# Mutating an antibody Fv against a Dickeya NUDIX hydrolase

The antibody covers a patch of β-sheet on a NUDIX hydrolase from Dickeya, together with neighboring loops and helices. The surface mixes aliphatic side chains with polar and charged groups.

Target: MIRCACLVHYLNNQLLVVKPRNKNVWYLPGGKIDDGENIRSALIRELQEELNIQLREEDITYLRSVIGPSHDYFDDTLLHCFTTTAASLDIQPNNEIEQARYIAYGDVEVAPLVSTFIR

Starting Fv: VH: QVQLVQSGAEVKKPGASVKVSCKASGYTFTKDLIHWVRQAPGQGLEWVGWIYPGDDAKFYAQKFRGRVTMTRDTSISTAYMELSRLRSDDTAVYYCARNIMNRHSKNGSYWGRGTLVTVSS VL: QAVLTQPPSVSGAPGQRVTISCTGSSSNSFSSTAVHWYQQLPGTAPKLLIYGNNNRPSGVPDRFSGSKSGTSASLAITGLQAEDEADYYCQSDDGGGTITVFGGGTQLTVL

Modelled complex:
Amino acid sequence: MIRCACLVHYLNNQLLVVKPRNKNVWYLPGGKIDDGENIRSALIRELQEELNIQLREEDITYLRSVIGPSHDYFDDTLLHCFTTTAASLDIQPNNEIEQARYIAYGDVEVAPLVSTFIR
Amino acid sequence: QVQLVQSGAEVKKPGASVKVSCKASGYTFTKDLIHWVRQAPGQGLEWVGWIYPGDDAKFYAQKFRGRVTMTRDTSISTAYMELSRLRSDDTAVYYCARNIMNRHSKNGSYWGRGTLVTVSS
Amino acid sequence: QAVLTQPPSVSGAPGQRVTISCTGSSSNSFSSTAVHWYQQLPGTAPKLLIYGNNNRPSGVPDRFSGSKSGTSASLAITGLQAEDEADYYCQSDDGGGTITVFGGGTQLTVL
Repeated sequence: MIRCACLVHYLNNQLLVVKPRNKNVWYLPGGKIDDGENIRSALIRELQEELNIQLREEDITYLRSVIGPSHDYFDDTLLHCFTTTAASLDIQPNNEIEQARYIAYGDVEVAPLVSTFIR
Repeated sequence: QVQLVQSGAEVKKPGASVKVSCKASGYTFTKDLIHWVRQAPGQGLEWVGWIYPGDDAKFYAQKFRGRVTMTRDTSISTAYMELSRLRSDDTAVYYCARNIMNRHSKNGSYWGRGTLVTVSS
Repeated sequence: QAVLTQPPSVSGAPGQRVTISCTGSSSNSFSSTAVHWYQQLPGTAPKLLIYGNNNRPSGVPDRFSGSKSGTSASLAITGLQAEDEADYYCQSDDGGGTITVFGGGTQLTVL
């Protein structure tokens, strides 16, 4: 089981998604939880690395966990999903992220699990 | 050599609670899901939910939300399912299982032998 | 809730081929999900028979095979034997990654 943490965030009923530079589909912001790393700390680290977003553990709220296909196809991914109480986010794509965007259904091609969060 | 050993049969009255245990061996308990599935007499399989023992993440089928609690004790590699406010239609064999959502399992899924819970007035 | 529909029963004579269907509801897409099949002998726990649509675990005879097309999946049993008399269940998730569901089950009778 590969463990990941992600952010589910809406603005005007649109879902925040990111496009990695070498991929043709959009994902929820987040990434892999390192061995021994706290889940909330992993999400905060990934948001800072990917989008330059500075959140504290008290700013995020657990939503639910989902299971989906992994990159290597040998293990499933366990995805821990969180929301934020922050009123707005100052999003600056960084590192391996080409673009970040708020979307409605059908705006872009998303990874299969992402579609369950689109309003 | 993977084994899931479940607790013994239980007889309960309506309104009571039951807690079924599932002790795992032969694999790393904290690295894979445990599912709970029940089967009423003469009926099909009904999924109850899952727990990930490594970080206590869990999800319950809507039908059981509010009445089921899944927990684990990683020190003894044991998962638990507790069902409260029992009624006669909760009479079933309750199974624990490994890997029932694993698309790429090379080992197949492993099931406990089941625990009969009988709810009668 | 996702629904998987199976025929309640099927039958066949020894040596025959039988198929058991599993059809997803409109809210359940097989195009992005894997279908698994289980055999349940009387008084026993279910045994994984087919995983990921068409893969056999070690120890399952090659006379058991699975396939998937659109919203429908099929378990085929060739060379039917008396010991194949059992209940058979399909299983798949709802495409959302948190919920899994079983079909209603199919009772196979060997004549």

Numbering is sequential along each chain. H: and L: mark the binder's heavy and light chains, and unprefixed residues are the target's. Every structure and outcome here is a prediction, untested at the bench. Each variant is made from and compared with the reference, the best design so far.

## L:G97L

L:G97, in CDR-L3, makes a backbone hydrogen bond with I67. Once it becomes leucine, the binder is predicted to grip far more tightly, and this variant becomes the reference. The leucine lies against P69, P112 and L113, while hydrogen bonding to I67 passes to L:T98. Added nonpolar burial and a reseated loop probably both contribute.

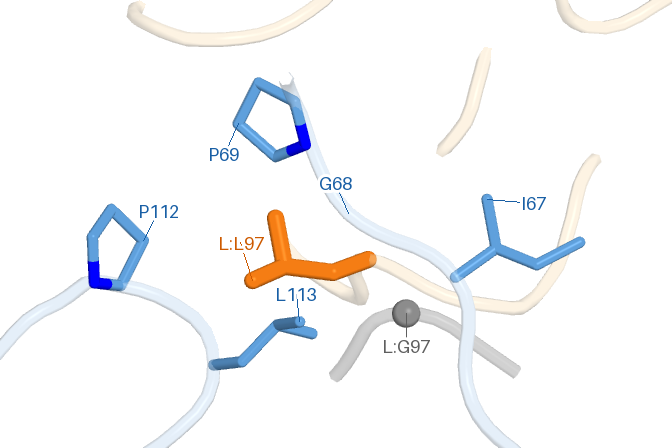
L:G97L, with the old residue gray, the new orange, and target residues I67, G68, P69, P112 and L113 blue. The close-ups each come from a single predicted structure, whose polar contacts are dashed; some don't hold up in repeat predictions, and the text doesn't count them.

## H:N102Q/L:T98V

H:N102 has no steady partner, whereas L:T98 touches V66 and bonds to the I67 backbone through its own backbone and hydroxyl. Mutating both badly hurts predicted binding. No reliable pose emerges to show why.

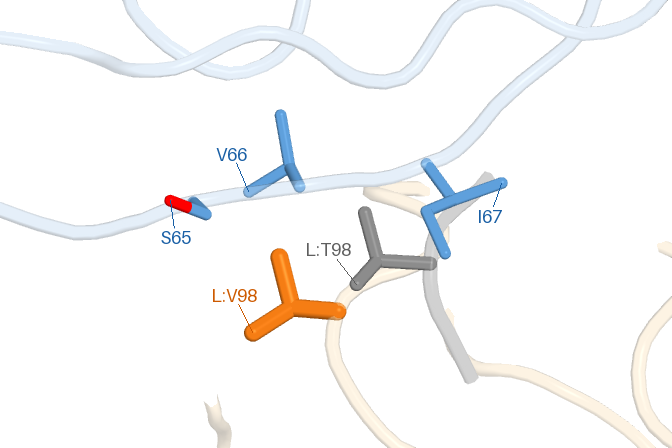
L:T98V beside target residues S65, V66 and I67.

## H:L33H/H:H104D

H:L33 rests on M1 and I67, and H:H104 touches Y73 and F74, bonding to the Y73 backbone. After these mutations, the Fv is expected to bind far more loosely. It cannot be placed with confidence, and either change could be responsible.

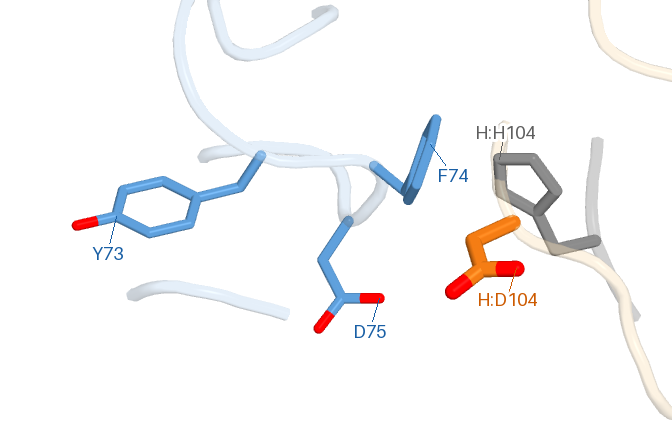
H:H104D beside target residues Y73, F74 and D75.

## H:M101R/L:G95Y

H:M101, in CDR-H3, grazes I67 and D76, and L:G95 makes no lasting contact. By the model's reckoning, this variant is a stronger binder, and both mutations carry forward. The arginine lies along I67 and forms a salt bridge with D76, while the tyrosine finds no steady partner. The charge pair may help, but neither mutation is tried alone.

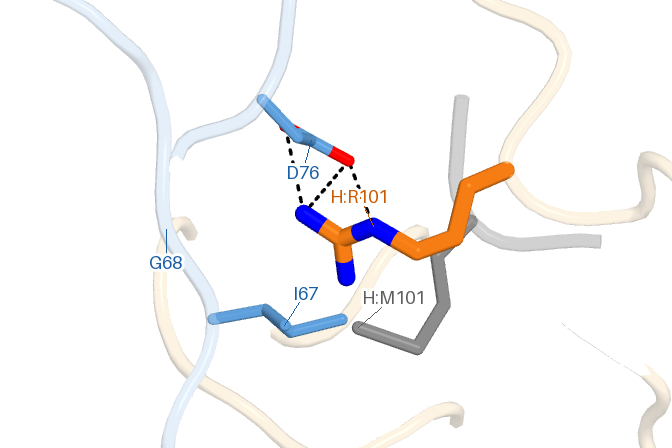
H:M101R beside target residues I67, G68 and D76.

## H:D55T

H:D55, in CDR-H2, forms a salt bridge with R3, hydrogen-bonds to H80 and touches I39. In terms of predicted binding, threonine makes the Fv far inferior to the reference. It still meets I39 and H80 but loses the polar interactions, suggesting that this site needs the carboxylate.

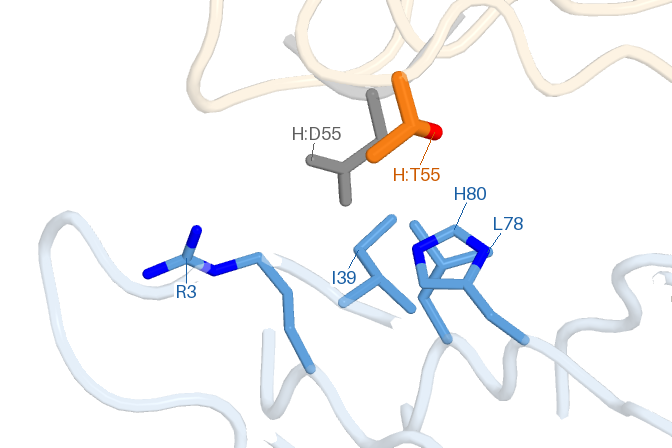
H:D55T among target residues R3, I39, L78 and H80.

## H:H104R/L:T98D

H:H104 now touches F74 and bonds to its backbone, while L:T98 holds V66 and I67. Versus the reference, this variant is modelled as the weaker binder. Arginine preserves the F74 contacts, but aspartate loses the I67 hydrogen bonds, and the H:R101 salt bridge goes too. That points toward L:T98D without isolating it.

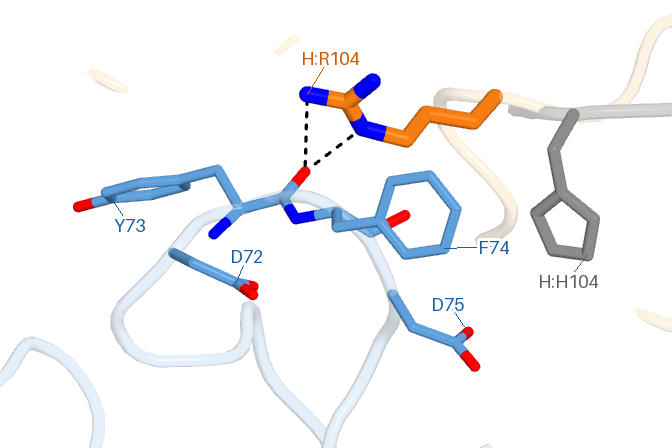
H:H104R beside target residues D72, Y73, F74 and D75.

## L:T98V

Valine keeps the shape of L:T98 but puts a methyl in place of the hydroxyl that bonds to I67. With this change alone, the computed grip is far looser. Valine touches V66 and T116, yet even the backbone-to-backbone bond with I67 disappears. The hydroxyl probably helps hold the loop in register with the target strand.

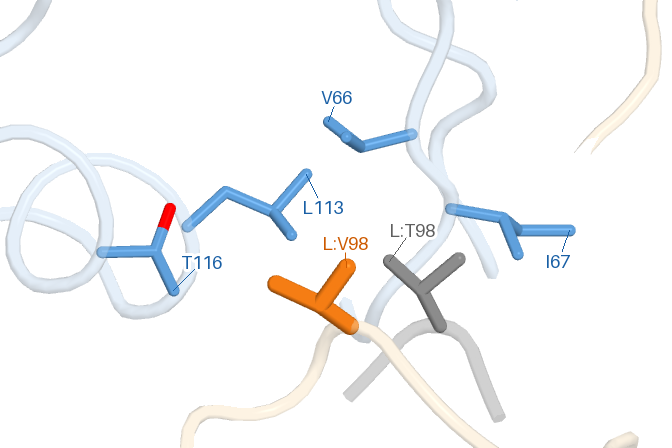
L:T98V among target residues V66, I67, L113 and T116.

## H:R103I/L:T98I

Consider isoleucine at both H:R103, which now forms a salt bridge with D76, and L:T98, on V66 and I67. Predicted binding suffers greatly. The pose shifts, H:I103 has no steady contact, and L:I98 trades hydrogen bonds for packing against V66, I67 and T116. Either polar loss could matter.

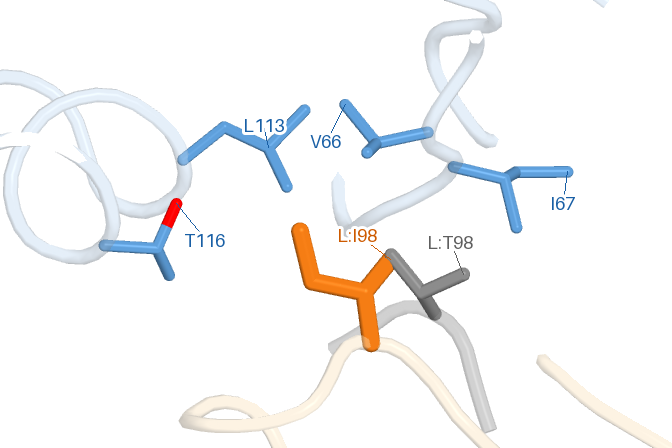
L:T98I among target residues V66, I67, L113 and T116.

## L:L97I

In the current reference, L:L97 leans on L113. After the change to isoleucine, the Fv is expected to bind about as before, and leucine stays. The L113 contact persists, so this spot seems to accept either branching pattern.

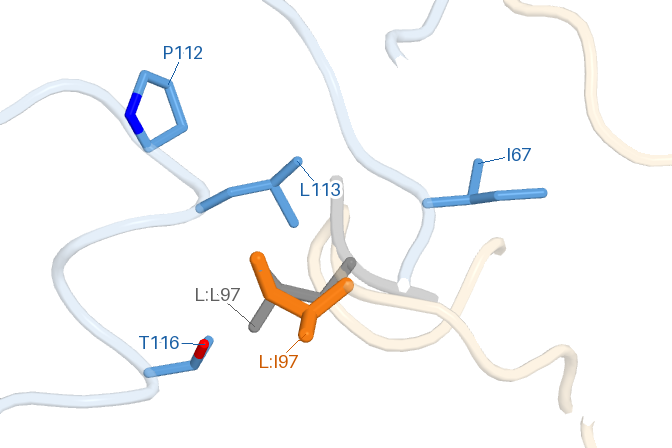
L:L97I among target residues I67, P112, L113 and T116.

## H:W50V

H:W50, in CDR-H2, spans S65, I67 and L78 on the sheet. The model rates the valine variant a far weaker binder. Valine makes no steady contact and the Fv shifts, presumably because so small a side chain cannot fill the indole's space.

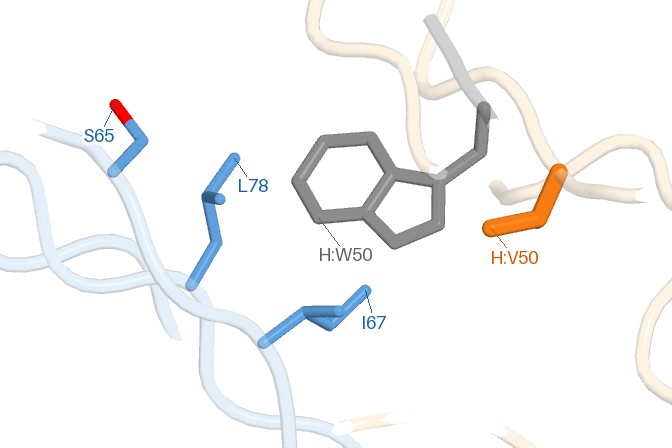
H:W50V facing target residues S65, I67 and L78.

## H:W50H

Histidine puts a different aromatic ring where H:W50 covers S65, I67 and L78. For binding, the result is predicted to be far inferior to the reference. Of those partners only I67 remains, and the pose again moves. Together with valine, this suggests that a broad, largely nonpolar face is needed.

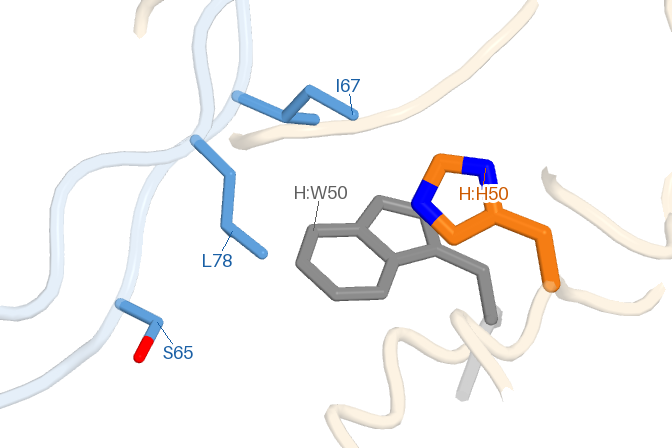
H:W50H facing target residues S65, I67 and L78.

## H:F59I/L:S32A

H:F59 only brushes S65, and L:S32, in CDR-L1, has no stable target contact. Against the reference, this variant is computed to be much the weaker binder. There is no trustworthy pose, and the sparse original contacts do not explain the loss.

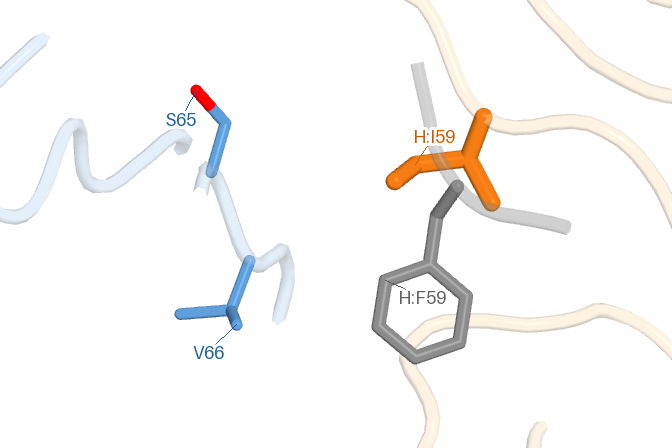
H:F59I beside target residues S65 and V66.

## H:A57S/L:T98F

H:A57 skims S65 and H80, while L:T98 touches V66 and bonds to I67. Once both are replaced, the binder is predicted to grip more loosely. Serine remains peripheral, and phenylalanine reaches V66, L113, T116 and F117 but gives up the I67 bonds. The H:R101 salt bridge is also lost, and the added packing apparently cannot compensate.

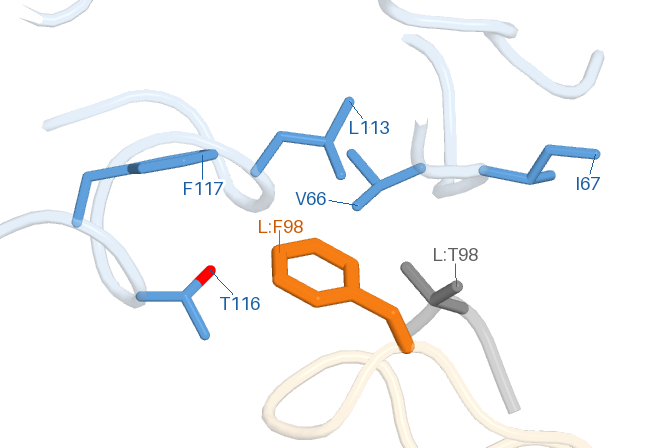
L:T98F among target residues V66, I67, L113, T116 and F117.

## H:D55S

Take serine in place of H:D55, the partner of R3, I39 and H80. It severely hurts modelled binding. Serine scarcely reaches I39 and H80 and cannot form the salt bridge, although H:Y52 gains a hydrogen bond to R3. As with threonine, a hydroxyl seems a poor substitute for the carboxylate.

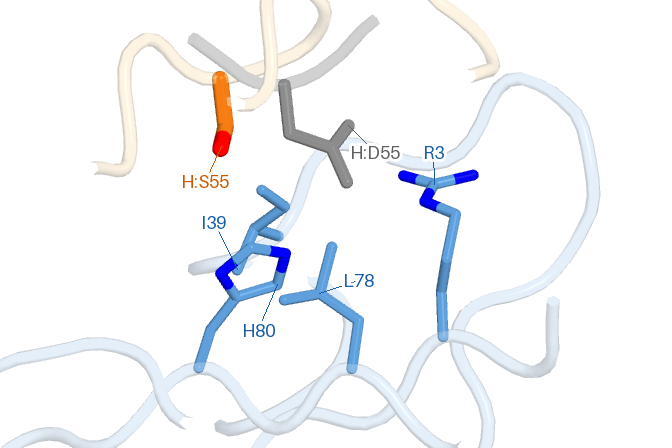
H:D55S among target residues R3, I39, L78 and H80.

## H:K58S/H:R101N

H:K58 has no steady partner, while H:R101 lies on I67 and pairs with D76. After both mutations, the Fv is expected to bind more tightly, and it becomes the reference. Serine stays out of steady contact and asparagine merely grazes D76, but L:Y95 now meets V66 and T116, and L:L97 makes a backbone hydrogen bond with I67. The gain may come indirectly from better seating of CDR-L3, though neither mutation can be credited alone.

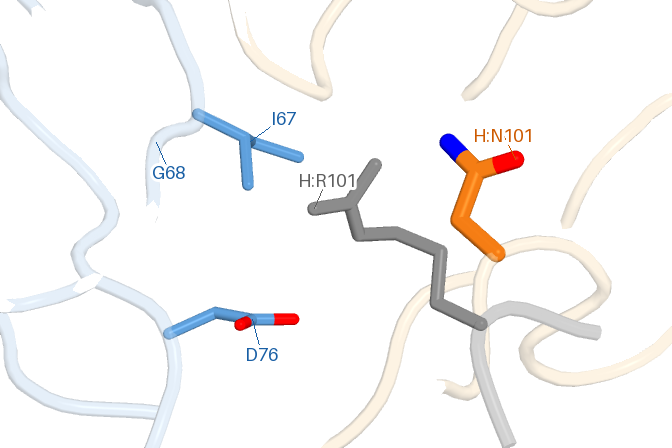
H:R101N beside target residues I67, G68 and D76.

## H:D55E

Glutamate adds a methylene to H:D55, which engages R3, I39 and H80. Versus the reference, this variant is predicted to be the weaker binder. The salt bridge, hydrogen bond and packing all survive, so the contacts do not explain the result. The longer chain may cost some strain or flexibility.

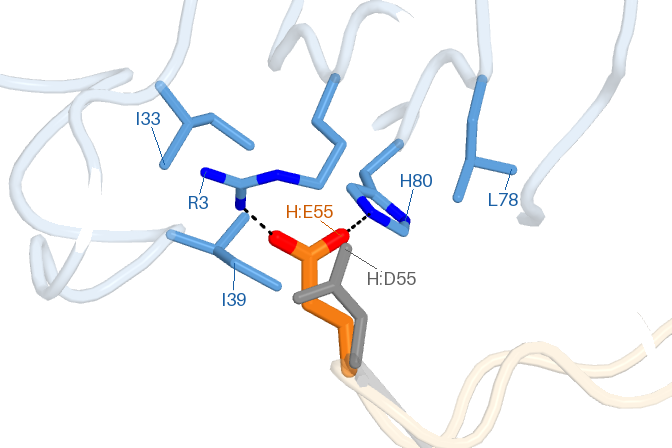
H:D55E among target residues R3, I33, I39, L78 and H80.

## The final design: H:K58S/H:M101N/L:G95Y/L:G97L

The best design overall carries these four mutations. Its interface is modelled with confidence, and it is predicted to bind far better than the start.

Final Fv: VH: QVQLVQSGAEVKKPGASVKVSCKASGYTFTKDLIHWVRQAPGQGLEWVGWIYPGDDASFYAQKFRGRVTMTRDTSISTAYMELSRLRSDDTAVYYCARNINNRHSKNGSYWGRGTLVTVSS VL: QAVLTQPPSVSGAPGQRVTISCTGSSSNSFSSTAVHWYQQLPGTAPKLLIYGNNNRPSGVPDRFSGSKSGTSASLAITGLQAEDEADYYCQSDDYGLTITVFGGGTQLTVL

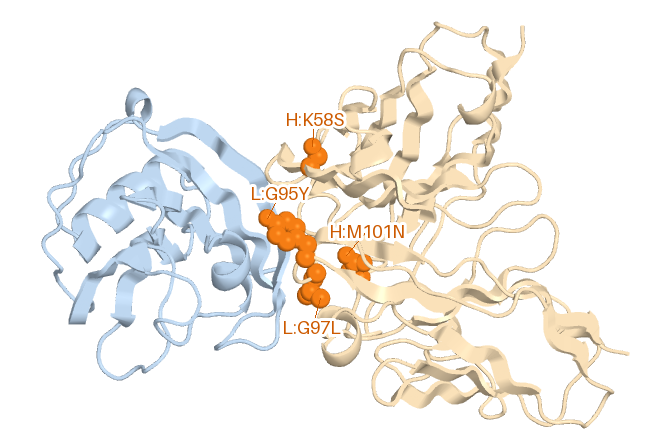
The final complex, with the target pale blue, the binder pale orange and side chains that differ from the start as orange spheres.

## What this target wants

The predictions favor a binder that grips the strand around I67 by both its backbone and its side chains. In CDR-L3, that means threonine at L:98 for hydrogen bonding and leucine or isoleucine at L:97 for nonpolar packing. L:Y95 ends up against R64, V66 and T116, hydrogen-bonded to R64, though its own contribution is never isolated.

On the heavy chain, they favor tryptophan at H:50 across S65, I67 and L78, and aspartate at H:55 against R3 and H80. H:L33 and H:Y52 add packing around M1, and H:R103 pairs with D76, but none is varied alone. A salt bridge from H:101 appears dispensable.

The changes to avoid are smaller side chains at H:50, neutral or longer ones at H:55, and glycine at L:97. Every variant that replaces L:T98 is predicted to bind worse, even when it adds hydrophobic contact.